Side-chain changes in a minibinder against an alginate export domain

The target is an alginate export domain-containing protein from Alphaproteobacteria, and the sequence used here may be a single domain of it.

Target sequence: MLMNDADSNSAHVHYSPTAKYSIGVRHEYFRDPKVNVTSFQMNNLIKRWNKKNEQANFYVKSGVGVARDDGEYDPAAYTGIALDWETRRYFTSYENRFFWADETEQFAMHKARVGIAPYVGDYGDLHTWLMLEAHYDAGEEDTFHVTPLVRFFKGNTLLEAGYNLDDGVMFNFVQRF

The site lies almost entirely on β-strands and is rich in hydrophobic and aromatic side chains. The binder is a helical miniprotein of 72 residues.

Starting binder: EPHFNLSAEEMEVMVRTMRRAIKMGPLKKFFKENPDARDAFLKLFRMLVGDDDELSPEQKQQYIDEILEELN

Modelled complex:
Amino acid sequence: MLMNDADSNSAHVHYSPTAKYSIGVRHEYFRDPKVNVTSFQMNNLIKRWNKKNEQANFYVKSGVGVARDDGEYDPAAYTGIALDWETRRYFTSYENRFFWADETEQFAMHKARVGIAPYVGDYGDLHTWLMLEAHYDAGEEDTFHVTPLVRFFKGNTLLEAGYNLDDGVMFNFVQRF
Amino acid sequence: EPHFNLSAEEMEVMVRTMRRAIKMGPLKKFFKENPDARDAFLKLFRMLVGDDDELSPEQKQQYIDEILEELN
């Protein structure tokens, strides 16, 4: 899993022994503070609501690791929640993350999305989502951005691309195995 | 650089930090109650340590042994 946006670059490797959790390794580079973070992350599914044509999920995501800043190394930890709700036509999600790396980096991130499928596809089809993402960071200087994006999903492959005038290009690629 | 190849100093902090997290109790209890999660964590940890270019084979085995000790 590879991600690039205006704030960071990241890569993830996750393993999910059951549907109830996943464990992975995550590397992040935060461009403005020039901090690299490597962590073990666990995602826990707290609750899933299933209905005929919709699903909602509630996750807790937590990690511990190391932050590297200009030759200094600090312990790092973070936690947050993720909520999502989806039908065949509508999508919404919310995620937050509270991050501590001792004296190196501290921030709170909030991210929300809404989306619509311009057409309803069957299993195995190419699925298209038009989305808006709001991203709020609370730290040394508070920032808020809204990014329109398109998601393409087919089989085990997900591709997202978006553009924000302040932050530039957003690009995400996920391949499941 | 978005690499998982940690420096020797980063690995030292990673191992120390993970050991402290396991000792705190809730994570240790979770791994005892969910042995497939424990095994997944160990697989990922062995991958991270094994791919490190700055560690000797002896250092790699030492870190693996330290994590195994903490999980028991």
């Amino acid at each position: 899993m590879l991600m690039n946006d205006a704030d960071s670059n990241s890569a993830h490797v996750h393993y999910s022994p059951t549907a109830k959790y996943s464990i992975g390794v995550r590397h992040e580079y935060f461009r403005d503070p020039k901090v690299n973070v490597t962590s073990f992350q666990m995602n826990n599914l707290i609750k899933r609501w299933n209905k005929k044509n919709e699903q909602a999920n509630f996750y807790v995501k937590s990690g511990v690791g190391v932050a590297r800043d200009d030759g200094e190394y600090d312990p790092a930890a973070y936690t947050g929640i993720a909520l999502d709700w989806e039908t065949r036509r509508y999508f919404t999600s919310y995620e937050n993350r509270f991050f501590w790396a001792d004296e190196t980096e501290q921030f709170a991130m909030h991210k929300a999305r809404v989306g619509i499928a311009p057409y309803v596809g069957d299993y195995g089809d190419l699925h298209t989502w038009l989305m808006l993402e709001a991203h709020y960071d609370a730290g040394e200087e508070d920032t808020f951005h809204v990014t329109p994006l398109v998601r393409f999903f087919k089989g085990n492959t997900l591709l997202e691309a978006g553009y924000n005038l302040d932050d530039g290009v957003m690009f995400n690629f996920v391949q499941r195995f | 650089e978005p690499h998982f190849n940690l420096s020797a100093e980063e690995m030292e902090v990673m191992v120390r930090t993970m050991r402290r997290a396991i000792k705190m109790g809730p994570l240790k209890k979770f791994f005892k109650e969910n042995p497939d999660a424990r095994d997944a964590f160990l697989k990922l940890f062995r991958m991270l340590v094994g791919d490190d270019d700055e560690l000797s084979p002896e250092q790699k085995q030492q870190y693996i042994d330290e994590i195994l000790e903490e999980l028991n």

Binder helix 1 lies along the target's Val64, Val66, Arg68, Tyr73 and Pro75, and helix 3 covers the target's Tyr15, Tyr21 and Ile23. Both reach the target's Phe40, while helix 2 and the N-terminal loop add further contacts. The structures and binding effects described here are computed, so they are plausible estimates and not measurements. Each round makes one or two swaps in the best binder so far, called the template, and is compared with it.

1. The first swap is lysine 23 to alanine, in helix 1, where the lysine has no lasting contact with the target. Predicted affinity is essentially unchanged, and the template stays. The alanine makes no contact either, although binder Met14 now reaches target Ser39. The lysine seems to contribute little here.

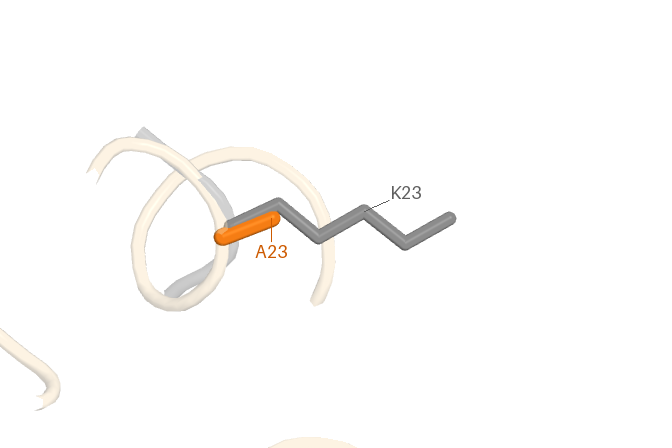
Lysine 23 to alanine, with the old side chain gray and the new one orange; target residues, blue in the close-ups, are too distant to be drawn here. Here and below, any dashes link polar atoms that lie close in one sampled model; the description keeps to bonds found in a majority of the models.

2. Glutamate 1 to leucine is paired with valine 13 to isoleucine. The terminal glutamate grazes target His27 and Asn36, and the valine, in helix 1, rests on target Val66 and Pro75. Computed binding holds about level, so neither swap is kept. Leu1 has no stable partner, while Ile13 retains the valine's contacts and adds target Tyr73. Binder Phe4 loses target Ala11. Position 13 appears to have room for a slightly larger β-branched side chain.

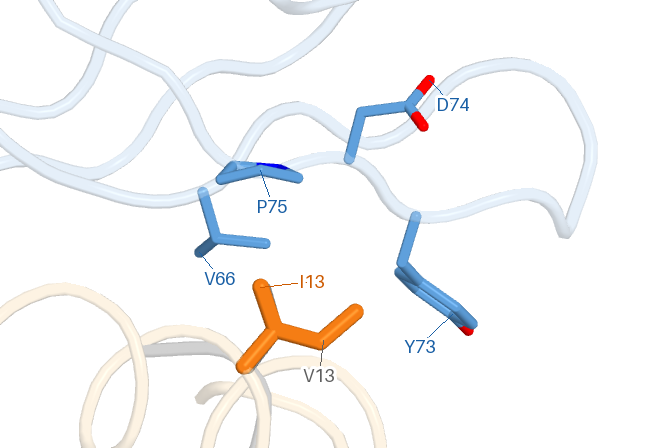
Valine 13 to isoleucine, beside target Val66, Tyr73, Asp74 and Pro75.

3. Threonine 17 to histidine changes a helix 1 residue that sits against target Pro75. The swap is predicted to impair binding severely and is dropped. No reliable bound arrangement emerges, so the histidine's contacts are unknown. Its ring is probably too bulky for a place where the helix runs close to the target.

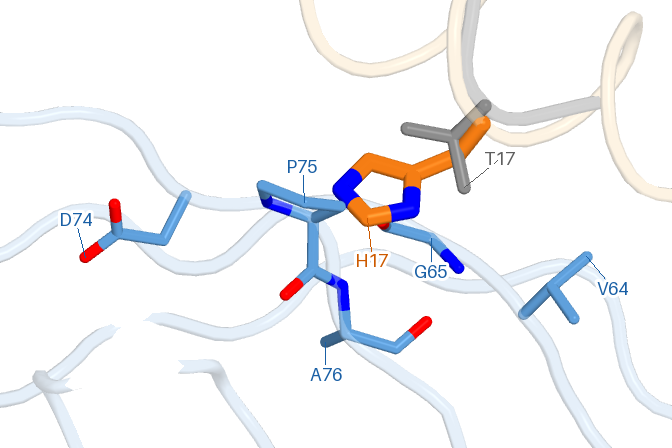
Threonine 17 to histidine, with the variant laid onto the earlier design's pose near target Val64, Gly65 and Pro75.

4. This round combines glutamate 10 to aspartate with leucine 27 to valine. The glutamate, in helix 1, forms a salt bridge with target Arg68 and lies against target Val66 and Tyr73. The leucine, in helix 2, only brushes target Met42. Predicted affinity is far lower, and the template stands. The binder cannot be placed with confidence. Aspartate keeps the charge but may be too short to reach the arginine, and valine may disturb the binder's own helix packing; the two effects cannot be separated.

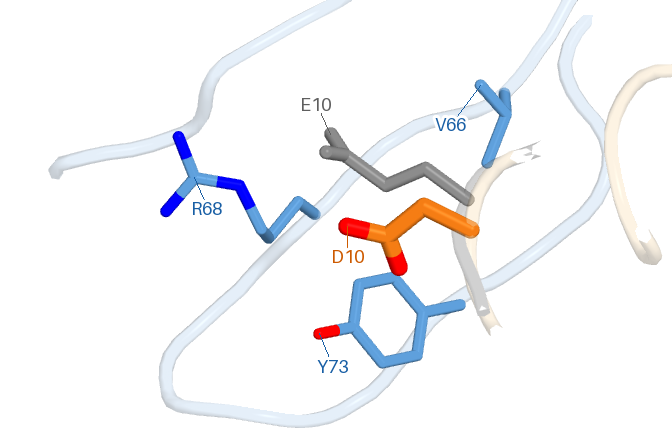
Glutamate 10 to aspartate, with the variant superimposed on the earlier design's pose beside target Val66, Arg68 and Tyr73.

5. Alanine 37 to arginine falls in helix 3, where the alanine touches target Tyr21 and hydrogen-bonds to it through the backbone. The modelled interaction gets weaker, and the swap is discarded. The arginine still touches Tyr21 and finds a hydrogen bond to target Asn44, but the backbone bond is gone. Binder Phe30 also leaves target Tyr21, and binder Asp36 leaves target Pro17. A long side chain seems to push this end of the helix out of position.

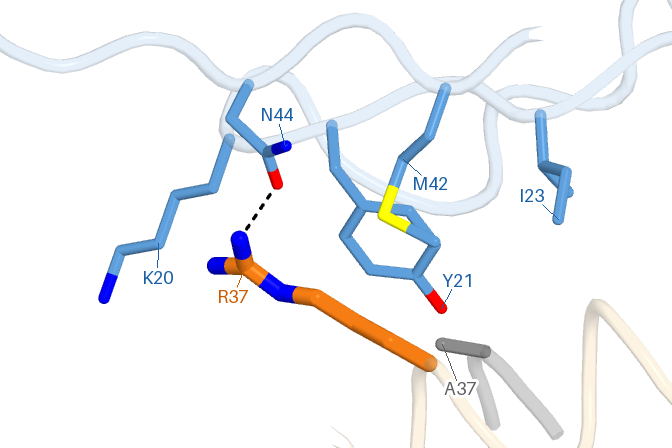
Arginine in place of alanine 37, among target Tyr21, Ile23, Met42 and Asn44.

6. Glutamate 1 to aspartate comes with leucine 48 to phenylalanine. The glutamate lightly touches target His27 and Asn36, and the leucine, in helix 3, leans on target Phe40. Computed binding goes down, leaving the template as it was. Asp1 holds no contact, whereas Phe48 spreads over target Val25, Thr38 and Phe40. Elsewhere, binder Glu10 packs less closely with target Arg68, binder Met18 loses target Val64, and binder Asp36 loses target Pro17. The larger ring may shift the whole binder, though neither swap is tested alone.

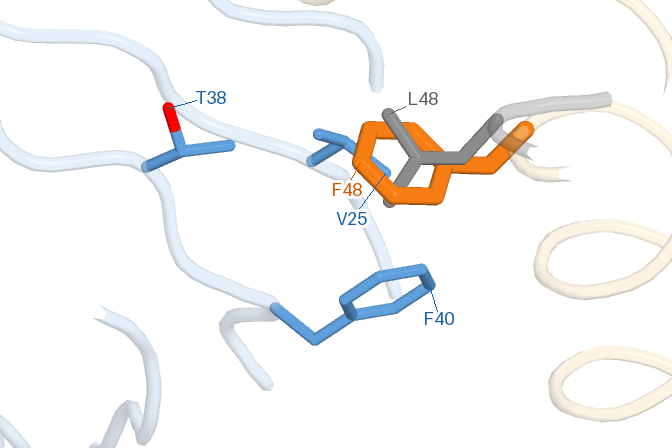
Leucine 48 to phenylalanine, next to target Val25, Thr38 and Phe40.

7. Alanine 37 to glycine removes the methyl group that touches target Tyr21, next to the backbone hydrogen bond. This is predicted to improve binding, and the variant becomes the template. Glycine gives up the packing but keeps the hydrogen bond. Binder Lys43 and Leu44 now reach target Tyr15, and binder Pro2 meets the target's Val13, although Leu44 loses target Val25. Glycine usually costs a helix some stability, but here it plausibly lets helix 3 settle closer, which also fits the arginine result.

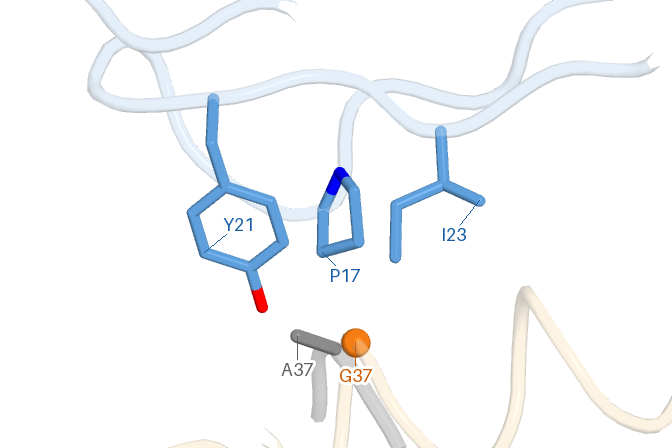
Alanine 37 to glycine, near target Pro17, Tyr21 and Ile23.

8. Methionine 18 to serine and lysine 43 to proline are made together. The methionine extends from helix 1 to target Phe40 and Val64, and the lysine, in helix 3, lies on target Tyr15. The modelled interaction gets much weaker, and both swaps are dropped. No dependable complex is obtained. Either could be responsible, since serine removes hydrophobic bulk from the interface and proline tends to break a helix.

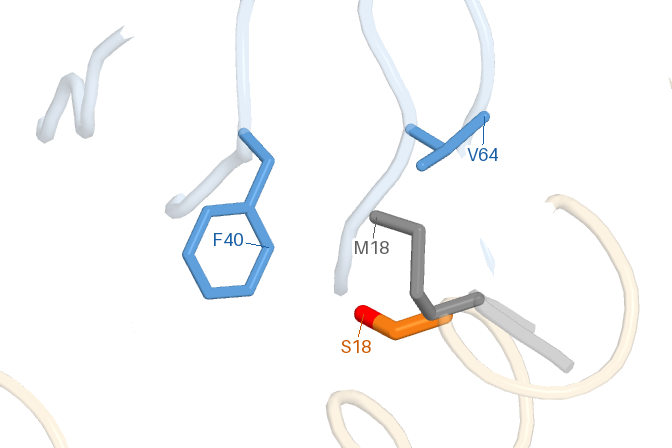
Methionine 18 to serine, with target Phe40 and Val64.

9. Phenylalanine 45 to tyrosine adds a hydroxyl to a helix 3 ring that contacts target Phe40. Computed binding goes down sharply, so the phenylalanine stays. The variant's placement is too uncertain to assign contacts. A likely explanation is that the hydroxyl enters tight, nonpolar surroundings without a hydrogen-bond partner.

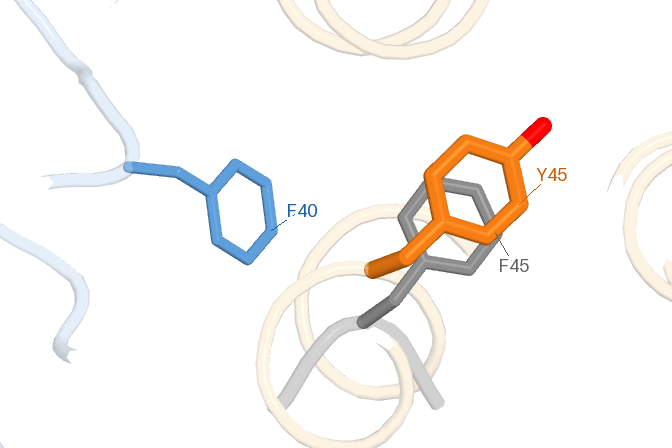
Phenylalanine 45 to tyrosine, with the variant overlaid on the earlier design's pose at target Phe40.

10. Valine 13 to leucine accompanies phenylalanine 30 to lysine. The valine touches target Val66 and Pro75, and the phenylalanine, in helix 2, covers target Tyr21 and Met42. Predicted affinity is much lower, and the pair is not kept. Leu13 retains Val66 but trades Pro75 for target Tyr73 and Asp74. Lys30 merely skims target Met42 and Asn44, and binder Phe41 loses target Ile23. Putting a charge in place of an aromatic ring on a hydrophobic patch is probably costly, but the leucine's different branching may matter too.

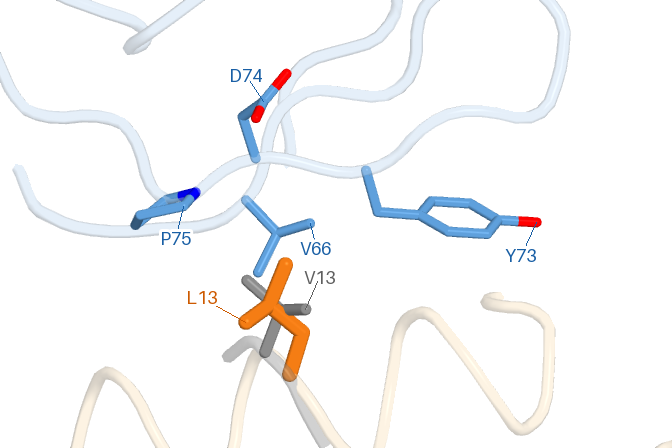
Valine 13 to leucine, facing target Val66, Tyr73, Asp74 and Pro75.

11. Lysine 23 to alanine returns, now with aspartate 52 to threonine in the loop after helix 3. Neither original residue has a persistent target contact. Computed binding goes up, and both swaps join Gly37 in the new template. The new residues also stay clear of the target. Binder Leu44 regains target Val25, while binder Phe4 loses target Arg26 and binder Phe41 loses target Ile23. These contacts do not explain the gain. Ala23 alone made little difference in round 1, but that was on another template, so Thr52 cannot be given sole credit.

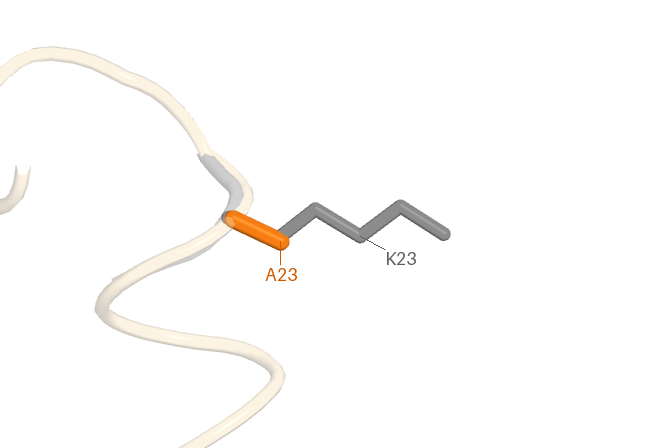
Lysine 23 to alanine, with no target residue near enough to draw.

12. Leucine 48 to tyrosine replaces an aliphatic contact with target Phe40. The swap is predicted to impair binding greatly, and the leucine is retained. No trustworthy binding geometry is found. Together with round 6, this suggests that an aromatic ring is too large here, and burying a hydroxyl may add to the cost.

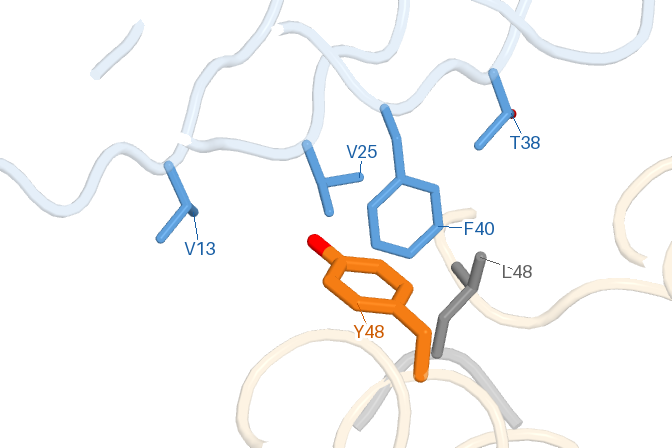
Leucine 48 to tyrosine, near the target's Val13, Val25, Thr38 and Phe40.

13. Threonine 17 to valine exchanges a hydroxyl for a methyl beside target Pro75. The modelled interaction is about as strong as before, and the template is unchanged. Valine keeps Pro75 and adds target Gly65, while binder Met14 gains target Ser39 and binder Phe41 recovers target Ile23. The two side chains have nearly the same shape, which apparently matters more here than polarity.

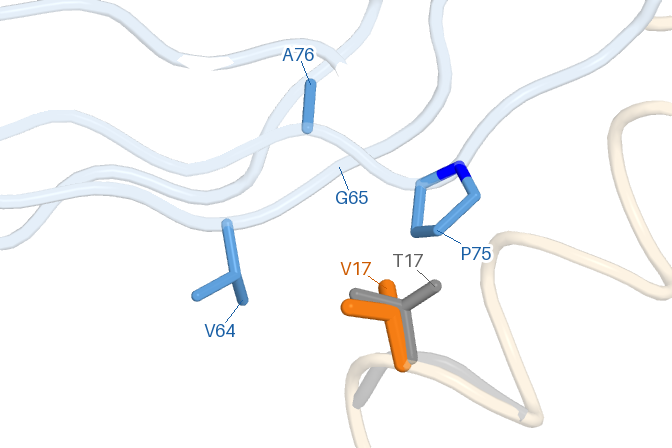
Valine in place of threonine 17, by target Val64, Gly65, Pro75 and Ala76.

14. Glutamate 10 to tyrosine alters the residue that pairs with target Arg68 and touches target Val66 and Tyr73. Predicted affinity is lower, so the glutamate remains. The tyrosine packs against those same residues and target Thr38. It also hydrogen-bonds to Thr38 and to the target backbone at Asn36, Thr38 and Val66. Binder Ser7 gains a hydrogen bond to target Tyr73, but the salt bridge disappears and the binder's Val13 shifts from target Pro75 to Tyr73. The added contacts seem not to repay the lost charge pairing and altered fit.

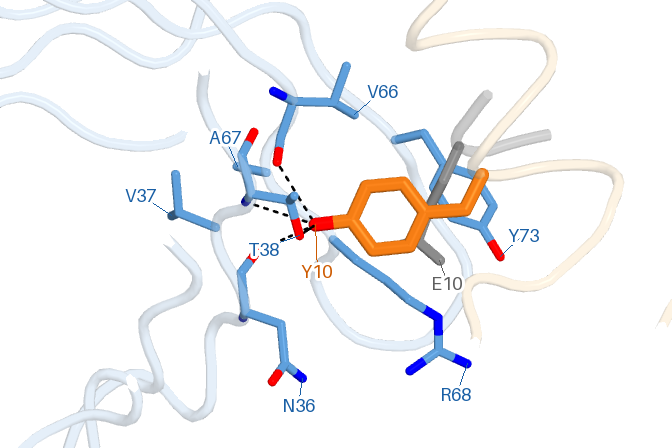
Glutamate 10 to tyrosine, among target Asn36, Thr38, Val66, Arg68 and Tyr73.

15. Threonine 17 to leucine places a longer side chain at the contact with target Pro75. The modelled interaction gets far weaker, and the swap is set aside. Leucine reaches target Val64 and Gly65 as well as Pro75, but binder Met14 loses target Val66 and binder Ala21 loses target Val64. It probably props helix 1 away from the strands, consistent with a space that admits threonine or valine but not histidine.

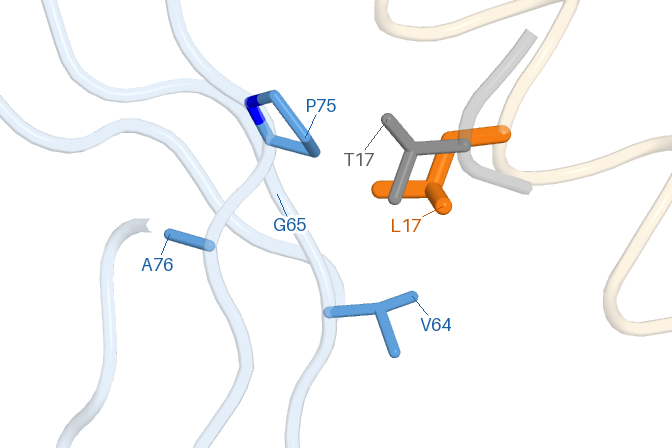
Threonine 17 to leucine, against target Val64, Gly65, Pro75 and Ala76.

The best design is the template from round 11, carrying lysine 23 to alanine, alanine 37 to glycine and aspartate 52 to threonine. Its predicted affinity is far higher than that of the starting binder, and its interface is modelled with confidence.

Final binder: EPHFNLSAEEMEVMVRTMRRAIAMGPLKKFFKENPDGRDAFLKLFRMLVGDTDELSPEQKQQYIDEILEELN

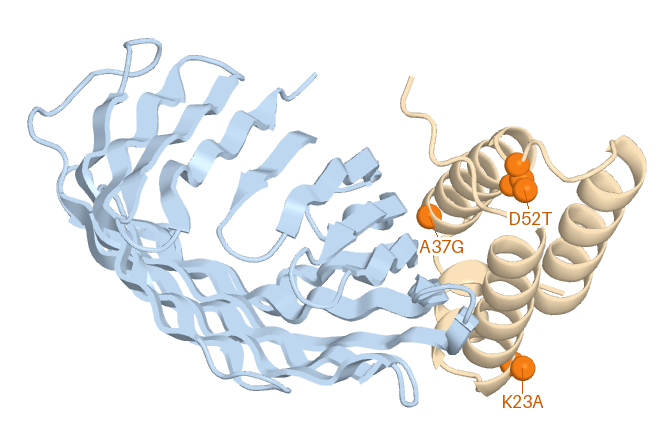
The final complex, with the target pale blue, the binder pale orange and the side chains that differ from the start shown as orange spheres.

The predictions favor a close-fitting, largely hydrophobic face. Binder Met14, Met18, Phe41, Phe45 and Leu48 gather around target Phe40, binder Leu44 spans target Tyr15 to Val25, and binder Phe30 covers target Tyr21 and Met42. The evidence for Met18 and Phe30 comes from paired swaps, and Met14, Phe41 and Leu44 are untested. Along helix 1, the predictions favor glutamate at binder position 10 to pair with target Arg68, valine or isoleucine at 13, and threonine or valine at 17. At binder position 37 they favor glycine, with its backbone bonded to target Tyr21. They disfavor bulk at 17 and 37, tyrosine at 45 and aromatic rings at 48. Against this target, added contacts at one position can come with weaker predicted binding when the neighboring fit is disturbed.